User: How does this antibody Fv sit on its target, the phytocyanin domain of rice early nodulin-like protein 1?

Target: YVFYAGGRDGWVVDPAESFNYWAERNRFQVNDTIVFLHDDEVGGSVLQVTEGDFDTCSTGNPVQRLEDVAAGRSVFRFDRSGPFFFISGDEDRCQKGQKLYIIVMA

Starting design: VH: QVQLVQSGAEVKKPGASVKVSCKGSGYTFTNYFIHWVRQAPGQRLEWIGEILPYNGRTYYNQKFKGRVTLTVDISASTAYMELSSLRSEDTAVYYCARFNLPGEAPGSLDVWGQGTLVTVSS VL: DVVMTQSPLSLPVTPGEPASISCRSSQSFSPLKAKYPLNWYLQKPGQSPQLLIYGVSNRASGVPDRFSGSGSGTDFTLKISRVEAEDVGVYYCMQNGFRPFTFGQGTKVEIK

Here is the predicted structure of the unmutated complex.
């Protein structure tokens, strides 16, 4: 399946549907794809991080920076089960809640 | 099979508007952006804009700012492009195309409509 | 806007001979880990464009292996190892790394 992170508003600060609520109401499986739609070209990047860096919004040492398949579109395919942590590449946006925690089922 | 089928050719006078339809079939319509591209006679392809049916999100080429509107009807699996205040230089073939994100050819326009000729003449 | 410049604009070829089409962008598509968002399309006479190559070098489904793409930075190339009669048409490069998305001028390939 293909999921658009944050639902209707995409990857933004303070979406109408919170990332936490959006993640809780969806079921994610291995091989599912998540799409991050950037609404602002400044600080719209997506970092996969560790749980610790997710909690602190630390952007300096990510697991990876997600590649854009086109302007404003970052894509990630879940290749394993377990937890995944995503934050904005802009620490201020991450601290304002532009961050997403997902558990992927086997 | 994945298909995009466009409405038929149109002849318009300067100052009028045109609305071209693009019906998608064979895939989950809401999951893919629909892009609009035009080609004037003898000219290169020109990107007009895009719309995601899932949430109605649009992005426009600023050259068309204020004259183009992209919409969708999800229940009909149909995207629309409306271009207003037509000029003779808007004479072109208008294409819709599906933008592939997670599929075989990510980041590409992998399926194109047949094109719609719009002729603007006095 | 990113300007895509193709060369040559007209390419008459003898069947069975190779063909090479250059596409240059006015801006680089870095950073190093990002895919180059460059695609190639063929518009055969009287038809809609069709996808040939995505992500610089990957052939779309059903595209013969005589087509190959390469390049990096601002310089990209489409090669046809042996041109066949069905390969005639106009070839376009397209970038989708910066909005608005932009196409090259097109290269008309025809049999001489």
């Amino acid at each position: 399946y293909v999921f658009y992170a944050g639902g209707r508003d995409g990857w933004v600060v303070d979406p109408a549907e919170s990332f936490n609520y959006w993640a809780e109401r969806n079921r994610f499986q291995v091989n599912d794809t998540i799409v991050f739609l950037h609404d602002d070209e400044v600080g719209g990047s997506v970092l996969q991080v560790t749980e610790g860096d997710f909690d602190t919004c630390s952007t300096g040492n990510p697991v990876q920076r997600l590649e854009d398949v086109a302007a404003g579109r970052s894509v990630f395919r879940f290749d394993r089960s377990g937890p995944f942590f995503f934050i904005s590449g802009d620490e201020d946006r991450c601290q304002k809640g532009q961050k997403l925690y997902i558990i992927v089922m086997a | 099979q994945v298909q995009l089928v466009q409405s038929g050719a149109e002849v318009k006078k300067p100052g009028a508007s045109v609305k071209v339809s693009c019906k998608g079939s064979g895939y989950t319509f809401t999951n893919y952006f629909i892009h609009w591209v035009r080609q004037a006679p003898g000219q290169r392809l020109e990107w007009i804009g895009e719309i995601l049916p899932y949430n109605g999100r649009t992005y426009y080429n600023q050259k068309f700012k204020g004259r183009v509107t992209l919409t969708v009807d999800i229940s009909a699996s149909t995207a629309y492009m409306e271009l207003s205040s037509l000029r003779s230089e808007d004479t072109a073939v208008y294409y819709c195309a599906r933008f592939n994100l997670p599929g075989e050819a990510p980041g590409s326009l992998d399926v194109w409509g047949q094109g719609t000729l719009v002729t603007v003449s006095s | 806007d990113v300007v895509m410049t193709q060369s040559p604009l007209s390419l008459p070829v003898t069947p069975g001979e190779p063909a090479s089409i250059s596409c240059r962008s006015s801006q680089s598509f870095s950073p190093l880990k990002a895919k180059y968002p460059l695609n190639w399309y063929l518009q055969k006479p009287g038809q809609s464009p069709q996808l040939l190559i995505y992500g610089v070098s990957n052939r779309a489904s059903g595209v013969p292996d005589r087509f190959s793409g390469s390049g990096s930075g601002t310089d990209f190339t489409l090669k046809i190892s042996r041109v066949e009669a069905e390969d005639v048409g106009v070839y376009y490069c397209m970038q989708n790394g910066f909005r608005p998305f932009t196409f090259g001028q097109g290269t008309k390939v025809e049999i001489k």

Expert: All structures and binding effects here come from computation, not measurement. Numbering runs sequentially along each chain, with no antibody scheme.

Heavy Leu52, Tyr54 and Leu101 gather around target Tyr4, while heavy Asn55 and Arg57 hydrogen-bond to the target backbone at Arg8 and Asp9. Heavy Phe33 lies against target Leu37 and Arg73, and that arginine forms a salt bridge with heavy Glu50. Light Asn96 and Arg99 hold the target loop around Ala71.

User: With heavy Tyr54Leu, is binding to the target tightened or loosened?

Expert: Seemingly neither, in the prediction. In CDR-H2, the tyrosine rests against target Tyr4 and Gly7, and leucine keeps the Tyr4 contact. An aliphatic side chain appears sufficient to cover that ring. The starting design remains the running best.

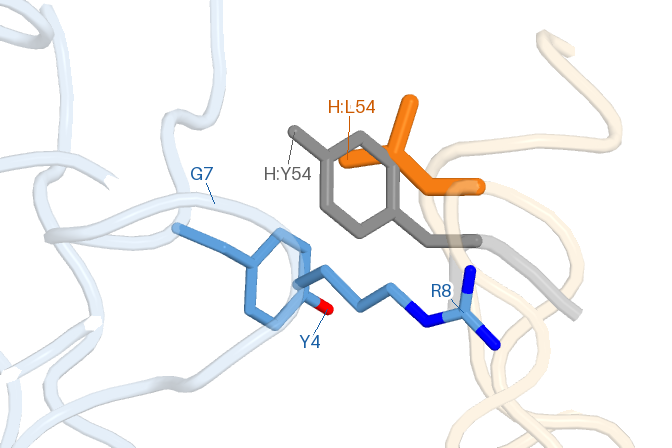
Heavy Tyr54Leu near target Tyr4, Gly7 and Arg8, with the old side chain gray, the new one orange and target residues blue. In every panel, a dashed line is a polar contact in that particular model; only those that persist from model to model count as bonds in the text.

User: Predict the outcome of heavy Asn31Asp on complex formation.

Expert: It is predicted to leave complex formation about the same. This CDR-H1 residue bonds to target Tyr4 through its own backbone, which aspartate does too. That may be why the added charge matters little, and the mutation is not kept.

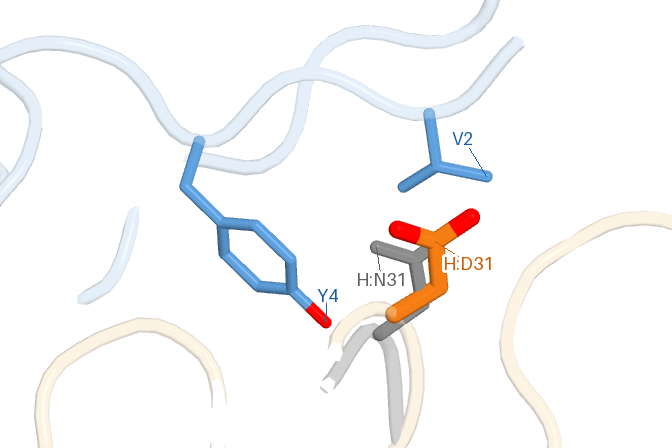
Heavy Asn31Asp beside target Val2 and Tyr4.

User: Does light Lys33Asn improve binding, or is it a liability?

Expert: Neither; it is predicted to be neutral. In CDR-L1, lysine only grazes target Glu67, and asparagine is similarly loose near target Asp68, Ala70 and Ala71. Light Lys35 gains a backbone hydrogen bond with target Asp68, but the running best stands.

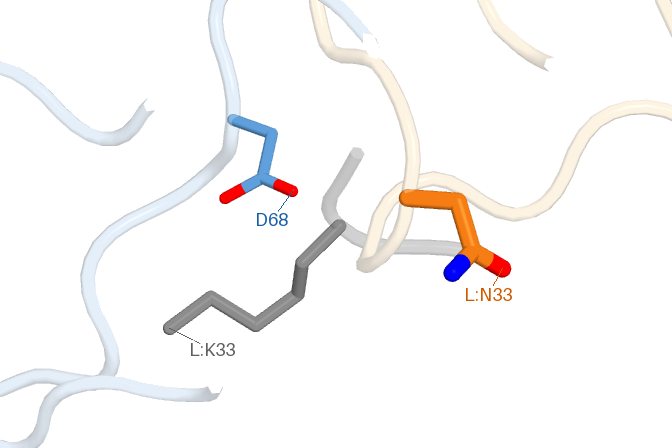
Light Lys33Asn near target Asp68, with the old binder laid onto the new pose.

User: Should I prioritize light Arg99Thr when choosing which binders to make?

Expert: No, deprioritize it; predicted binding falls slightly. This CDR-L3 arginine lies against target Ala71 and hydrogen-bonds to its backbone, whereas the shorter threonine hardly reaches it. Those contacts seem to outweigh the cost of placing a positive charge near target Arg73.

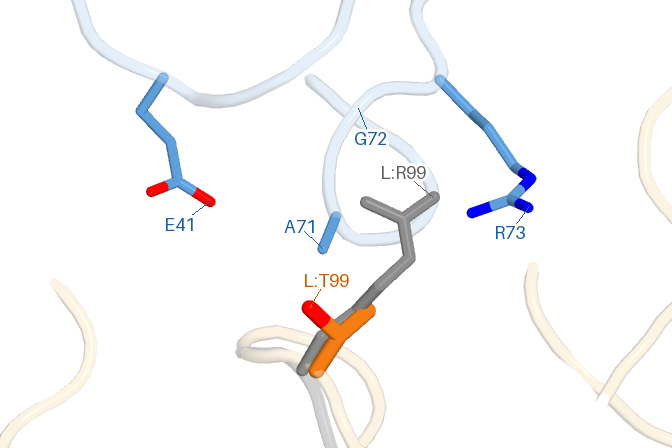
Light Arg99Thr with target Glu41, Ala71, Gly72 and Arg73.

User: Does heavy Gly107Ile confer improved recognition of the target?

Expert: No; modelled recognition is essentially unaffected. Isoleucine gives CDR-H3 a hydrophobic contact with target Val69, which glycine only skims. Other heavy-chain contacts with target Tyr4, Leu37 and Arg73 drop away, possibly cancelling the gain, so glycine stays.

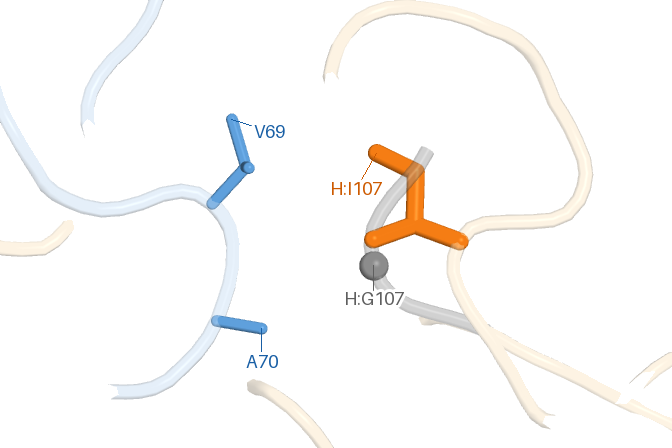
Heavy Gly107Ile beside target Val69 and Ala70.

User: With light Phe101His, is binding tightened or loosened?

Expert: Neither, by the look of the prediction. The CDR-L3 phenylalanine makes only faint contact with target Ala71 and Arg73, while histidine hydrogen-bonds to that arginine. The bond may merely repay the cost of taking polar groups out of water, and it is not carried forward.

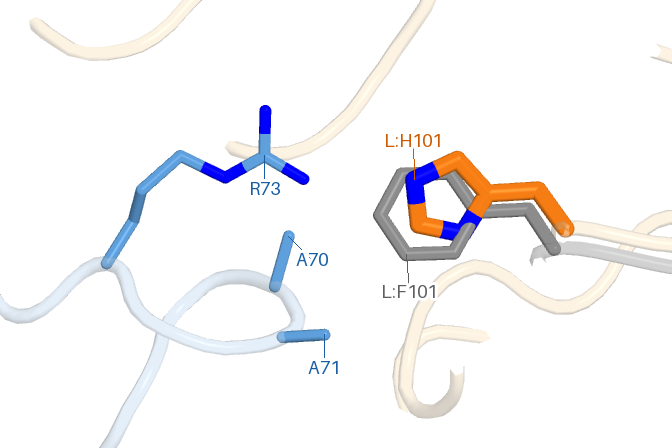
Light Phe101His with target Ala70, Ala71 and Arg73.

User: Predict how heavy Phe33Glu, heavy Arg57Gln and light Arg99Phe together affect complex formation.

Expert: Complex formation is predicted to be disfavoured. Heavy Glu33 forms a salt bridge with target Arg73, but gives up the ring's packing against target Leu37 and Arg73. Heavy Gln57 loses the bond to the backbone of target Asp9, and light Phe99 touches target Ala71 without bonding to it. The new charge pair apparently cannot cover these losses, though no single mutation can be blamed.

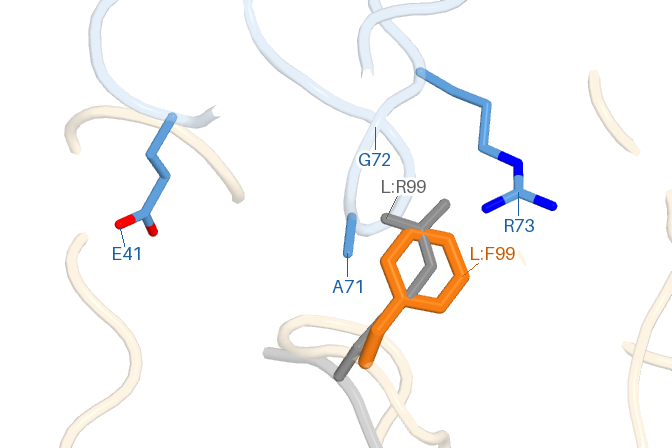
Light Arg99Phe near target Glu41, Ala71 and Arg73.

User: Is heavy Arg57His an improvement or a liability?

Expert: It's a slight liability for predicted binding. In CDR-H2, arginine leans on target Leu37 and bonds to the backbone of target Asp9. Histidine does neither and only brushes target Asp39.

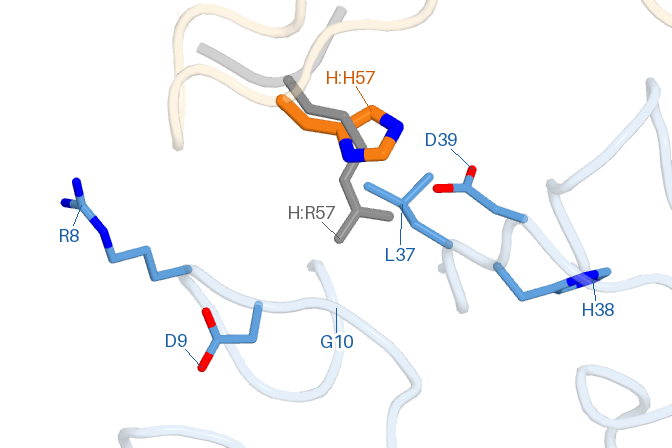
Heavy Arg57His with target Asp9, Leu37 and Asp39.

User: Should I prioritize heavy Arg57Val?

Expert: No particular reason; computed binding is about unchanged. Valine has no stable contact with the target, so the arginine seems dispensable, and its loss alone does not explain the histidine result. New hydrogen bonds from light Lys33 to target His38 and Gly44 may compensate here. The starting design is still the running best.

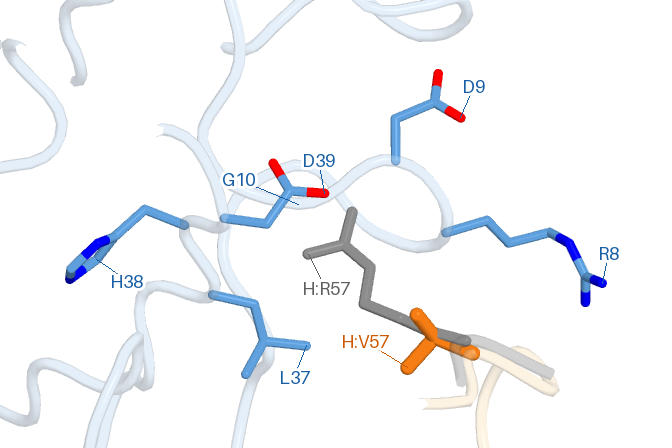
Heavy Arg57Val with target Asp9, Leu37 and His38.

User: Do heavy Tyr54Leu, heavy Pro102Glu and light Lys33Gln together confer improved recognition?

Expert: Yes, predicted recognition improves, and this becomes the running best. Heavy Leu54 still covers target Tyr4, heavy Glu102 in CDR-H3 meets target Val2 and Thr33 as proline does, and light Gln33 just grazes target Asp68.

The new contacts arise in CDR-L1, where light Leu32 makes a backbone hydrogen bond with target Asp68 and light Tyr36 settles against target Glu67 and Val69. Better seating of that loop may explain the gain. Heavy Tyr54Leu is neutral alone and the others are not isolated, so the credit belongs to the combination.

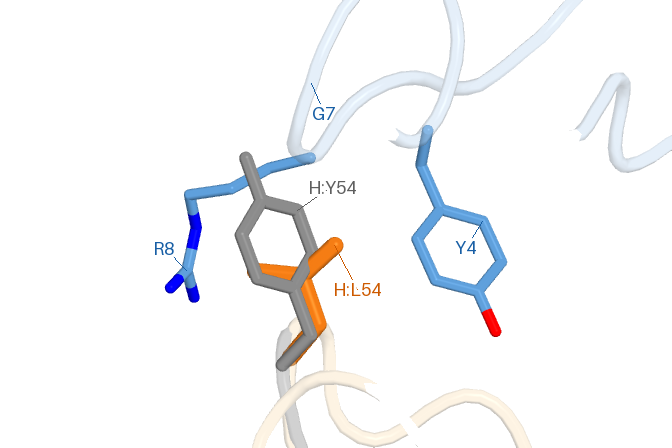
Heavy Tyr54Leu beside target Tyr4, Gly7 and Arg8.

User: With heavy Arg57Tyr added, is binding tightened or loosened?

Expert: Tightened, according to the prediction, and tyrosine joins the running best. The arginine in this background forms a salt bridge with target Asp39 and touches target Leu37. Tyrosine keeps only the Leu37 contact, while heavy Asn55 engages target Gly7 and heavy Phe99 meets target Arg73. A broad, largely nonpolar ring may suit this patch better than a charge does.

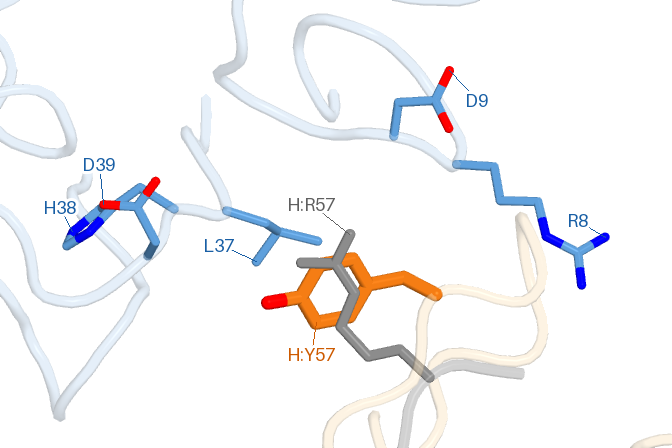
Heavy Arg57Tyr with target Arg8, Asp9, Leu37 and Asp39.

User: Predict the outcome of light Lys35Phe on complex formation.

Expert: Complex formation is predicted to be disfavoured. Either CDR-L1 residue makes a backbone hydrogen bond with target Asp68. The ring adds contact with target Glu67, but heavy Phe99 loses target Ala70. Lysine, which stays, plausibly suits this acidic stretch better than a hydrophobic ring.

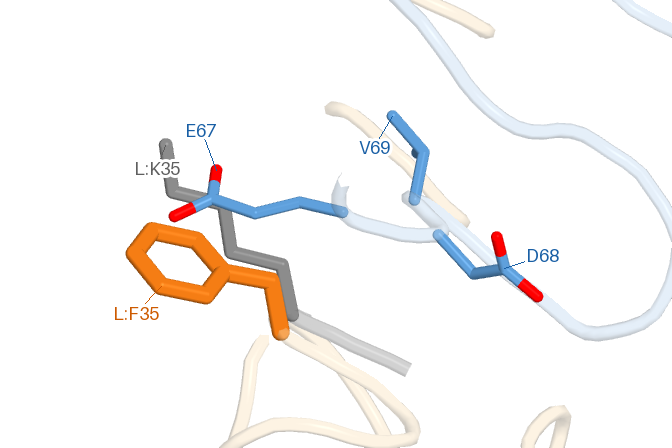
Light Lys35Phe beside target Glu67, Asp68 and Val69.

User: Does light Ala34Ser improve binding, or is it a liability?

Expert: It improves predicted binding slightly and is carried forward. Alanine only skims the target loop from Asp68 to Ala70, whereas serine adds a small hydroxyl that bonds to the backbone of target Val69. Light Pro31 also gains a backbone bond with target Asp68, and heavy Tyr57 extends onto target Arg8 and Gly10. The benefit may therefore be spread across both chains.

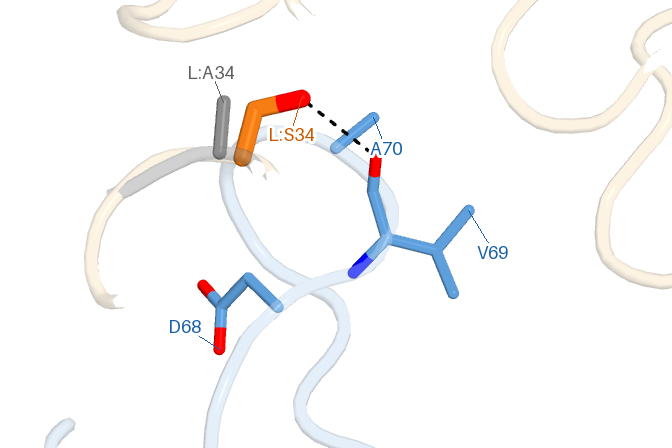
Light Ala34Ser with target Asp68, Val69 and Ala70.

User: Should I prioritize light Leu32Ser?

Expert: No, deprioritize it; binding is expected to fall. Both residues contact target Arg65, but leucine offers more nonpolar surface to the arginine's long side chain. Heavy Asn55 also loses its packing against target Gly7, and heavy Tyr57 leaves target Arg8 and Gly10. Either effect could contribute.

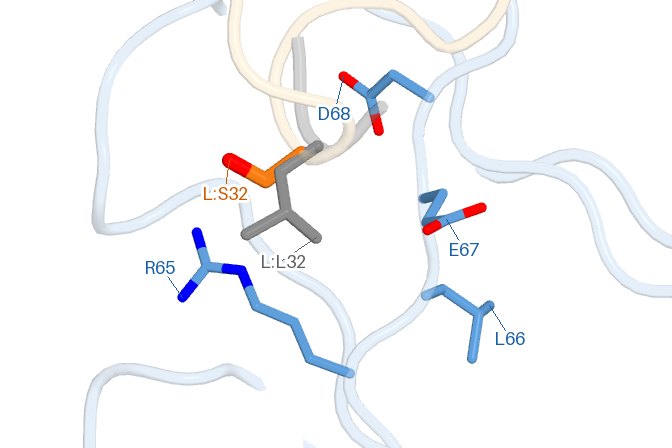
Light Leu32Ser along target Arg65 to Asp68.

User: Do light Leu32Ser, Ala at light 34 again (Ser34Ala) and light Phe101Trp confer improved recognition?

Expert: No, modelled recognition worsens. Light Ser32 trades contact with target Arg65 for a backbone bond with target Asp68, light Ala34 loses the bond to target Val69, and light Trp101 reaches target Ala70. The separate trials at light 32 and 34 suggest that those mutations account for the decline, leaving the tryptophan's own effect unknown.

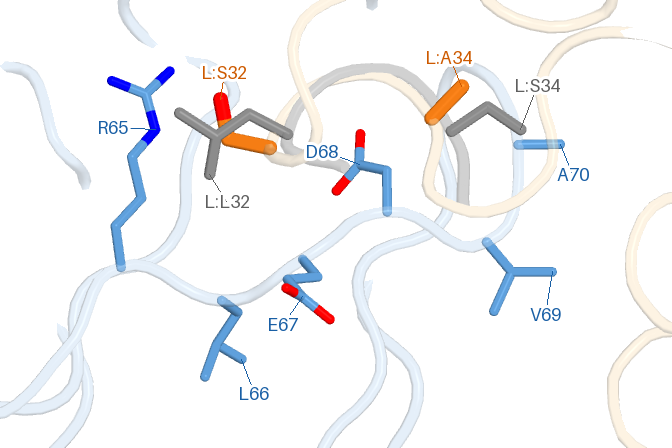
Light Leu32Ser and Ser34Ala along target Arg65 to Ala70.

User: With heavy Leu54Tyr, Asn55Trp and Leu101Met, is binding tightened or loosened?

Expert: Greatly loosened, in the prediction. Heavy Tyr54 keeps the contact with target Tyr4. Heavy Trp55 spreads over target Tyr4, Gly7, Arg8 and Leu37, but lacks asparagine's bond to the Gly7 backbone, and heavy Phe33 comes off target Leu37. Heavy Met101 retains target Arg73 while losing target Tyr4, Val35 and Val69. Crowding in CDR-H2 and poorer packing in CDR-H3 are both plausible, and this trial cannot separate them.

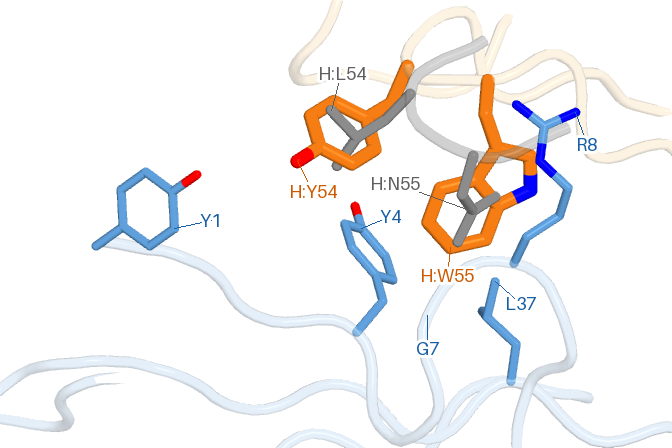
Heavy Asn55Trp and Leu54Tyr with target Tyr4, Gly7, Arg8 and Leu37.

User: Predict the effect of heavy Phe33Trp, heavy Gly107Trp and light Arg99Tyr on complex formation.

Expert: Complex formation is predicted to be strongly disfavoured. In the running best, heavy Phe33 covers target Leu37, heavy Gly107 sits close to target Val69, and light Arg99 has a bond to the backbone of target His38 and a salt bridge with target Asp40. The mutant cannot be placed reliably on the target, so its contacts offer no explanation. Excess bulk and the lost charge are only possibilities.

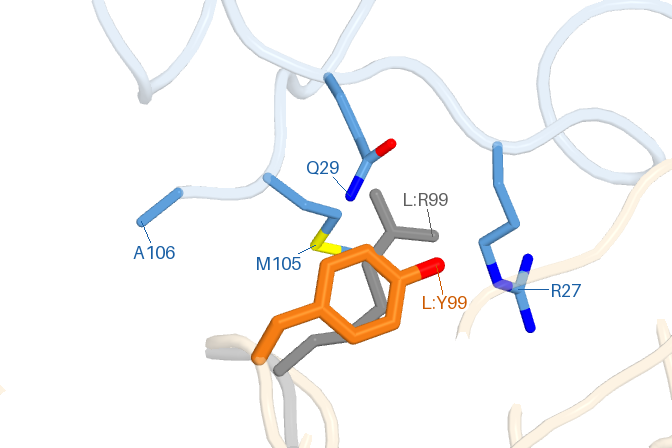
Light Arg99Tyr with target Arg27, Gln29, Met105 and Ala106, the old binder laid onto the new pose.

User: Does light Ser34Ile improve binding, or is it a liability?

Expert: It's a predicted liability. Isoleucine presses against target Asp68 and Ala70 but has no hydroxyl for the backbone of target Val69. Heavy Phe99 loses target Ala70, and heavy Tyr57 loses target Arg8 and Gly10. Together with the alanine result, this suggests a position that prefers a small hydrogen-bonding side chain.

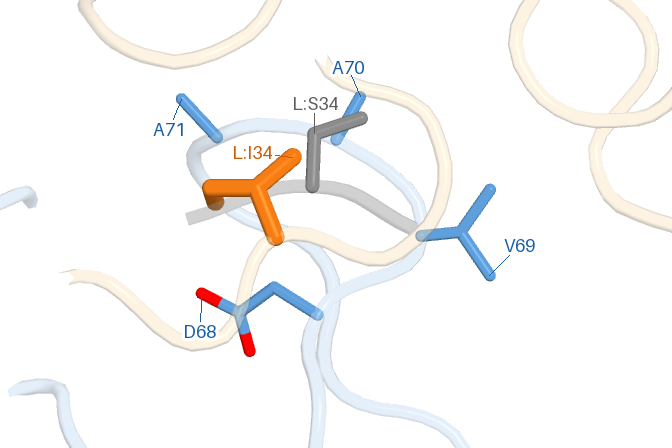
Light Ser34Ile along target Asp68 to Ala71.

User: Should I prioritize heavy Tyr57Phe?

Expert: No particular reason; predicted binding is about the same, so tyrosine stays. Phenylalanine keeps the contacts with target Asp9, Gly10 and Leu37, dropping only Arg8. The ring seems to matter more than its hydroxyl.

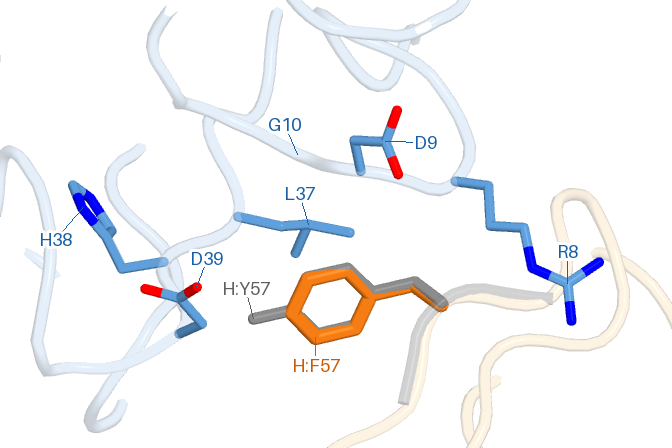
Heavy Tyr57Phe with target Arg8, Asp9, Gly10 and Leu37.

User: Which design is best overall?

Expert: The one carrying heavy Tyr54Leu, Arg57Tyr and Pro102Glu with light Lys33Gln and Ala34Ser. It is predicted to bind far better than the starting design, and its interface is modelled with confidence.

Final design: VH: QVQLVQSGAEVKKPGASVKVSCKGSGYTFTNYFIHWVRQAPGQRLEWIGEILPLNGYTYYNQKFKGRVTLTVDISASTAYMELSSLRSEDTAVYYCARFNLEGEAPGSLDVWGQGTLVTVSS VL: DVVMTQSPLSLPVTPGEPASISCRSSQSFSPLQSKYPLNWYLQKPGQSPQLLIYGVSNRASGVPDRFSGSGSGTDFTLKISRVEAEDVGVYYCMQNGFRPFTFGQGTKVEIK

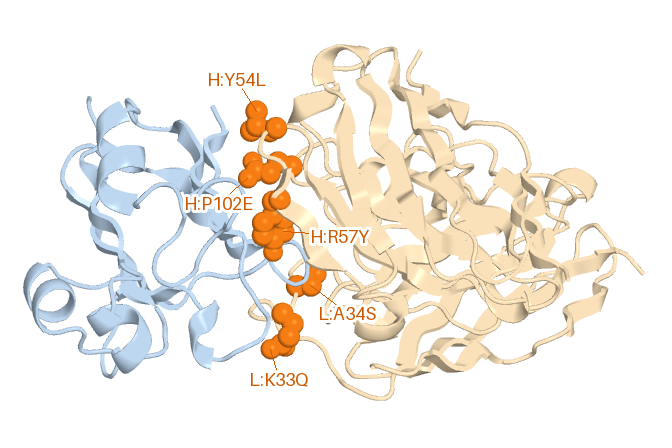
The whole final complex, with the target pale blue, the binder pale orange and side chains that differ from the start as orange spheres.

User: What does this target want from a binder?

Expert: The predictions favour hydrophobic cover for its strands and hydrogen bonds to the backbone of its loops. Heavy Leu52, Leu54 and Leu101 surround target Tyr4, heavy Phe33 covers target Leu37, and heavy Glu50 and Phe99 meet target Arg73 with a charge and a ring. Heavy 57 does best with tyrosine or phenylalanine, beside a compact heavy Asn55 that bonds to target Gly7.

On the light chain, they favour CDR-L1 lying along target Arg65 to Ala71, with leucine at light 32, serine at light 34 and lysine at light 35. Light 99 does best as arginine, which reaches target His38, Asp40 and Ala71.

They argue against shortening light Leu32 or Arg99 to a small polar residue, putting bulky hydrophobic groups at light 34 or 35, and introducing several large rings at once. An added contact often brings no predicted gain, so judge each mutation by what the rest of the interface keeps.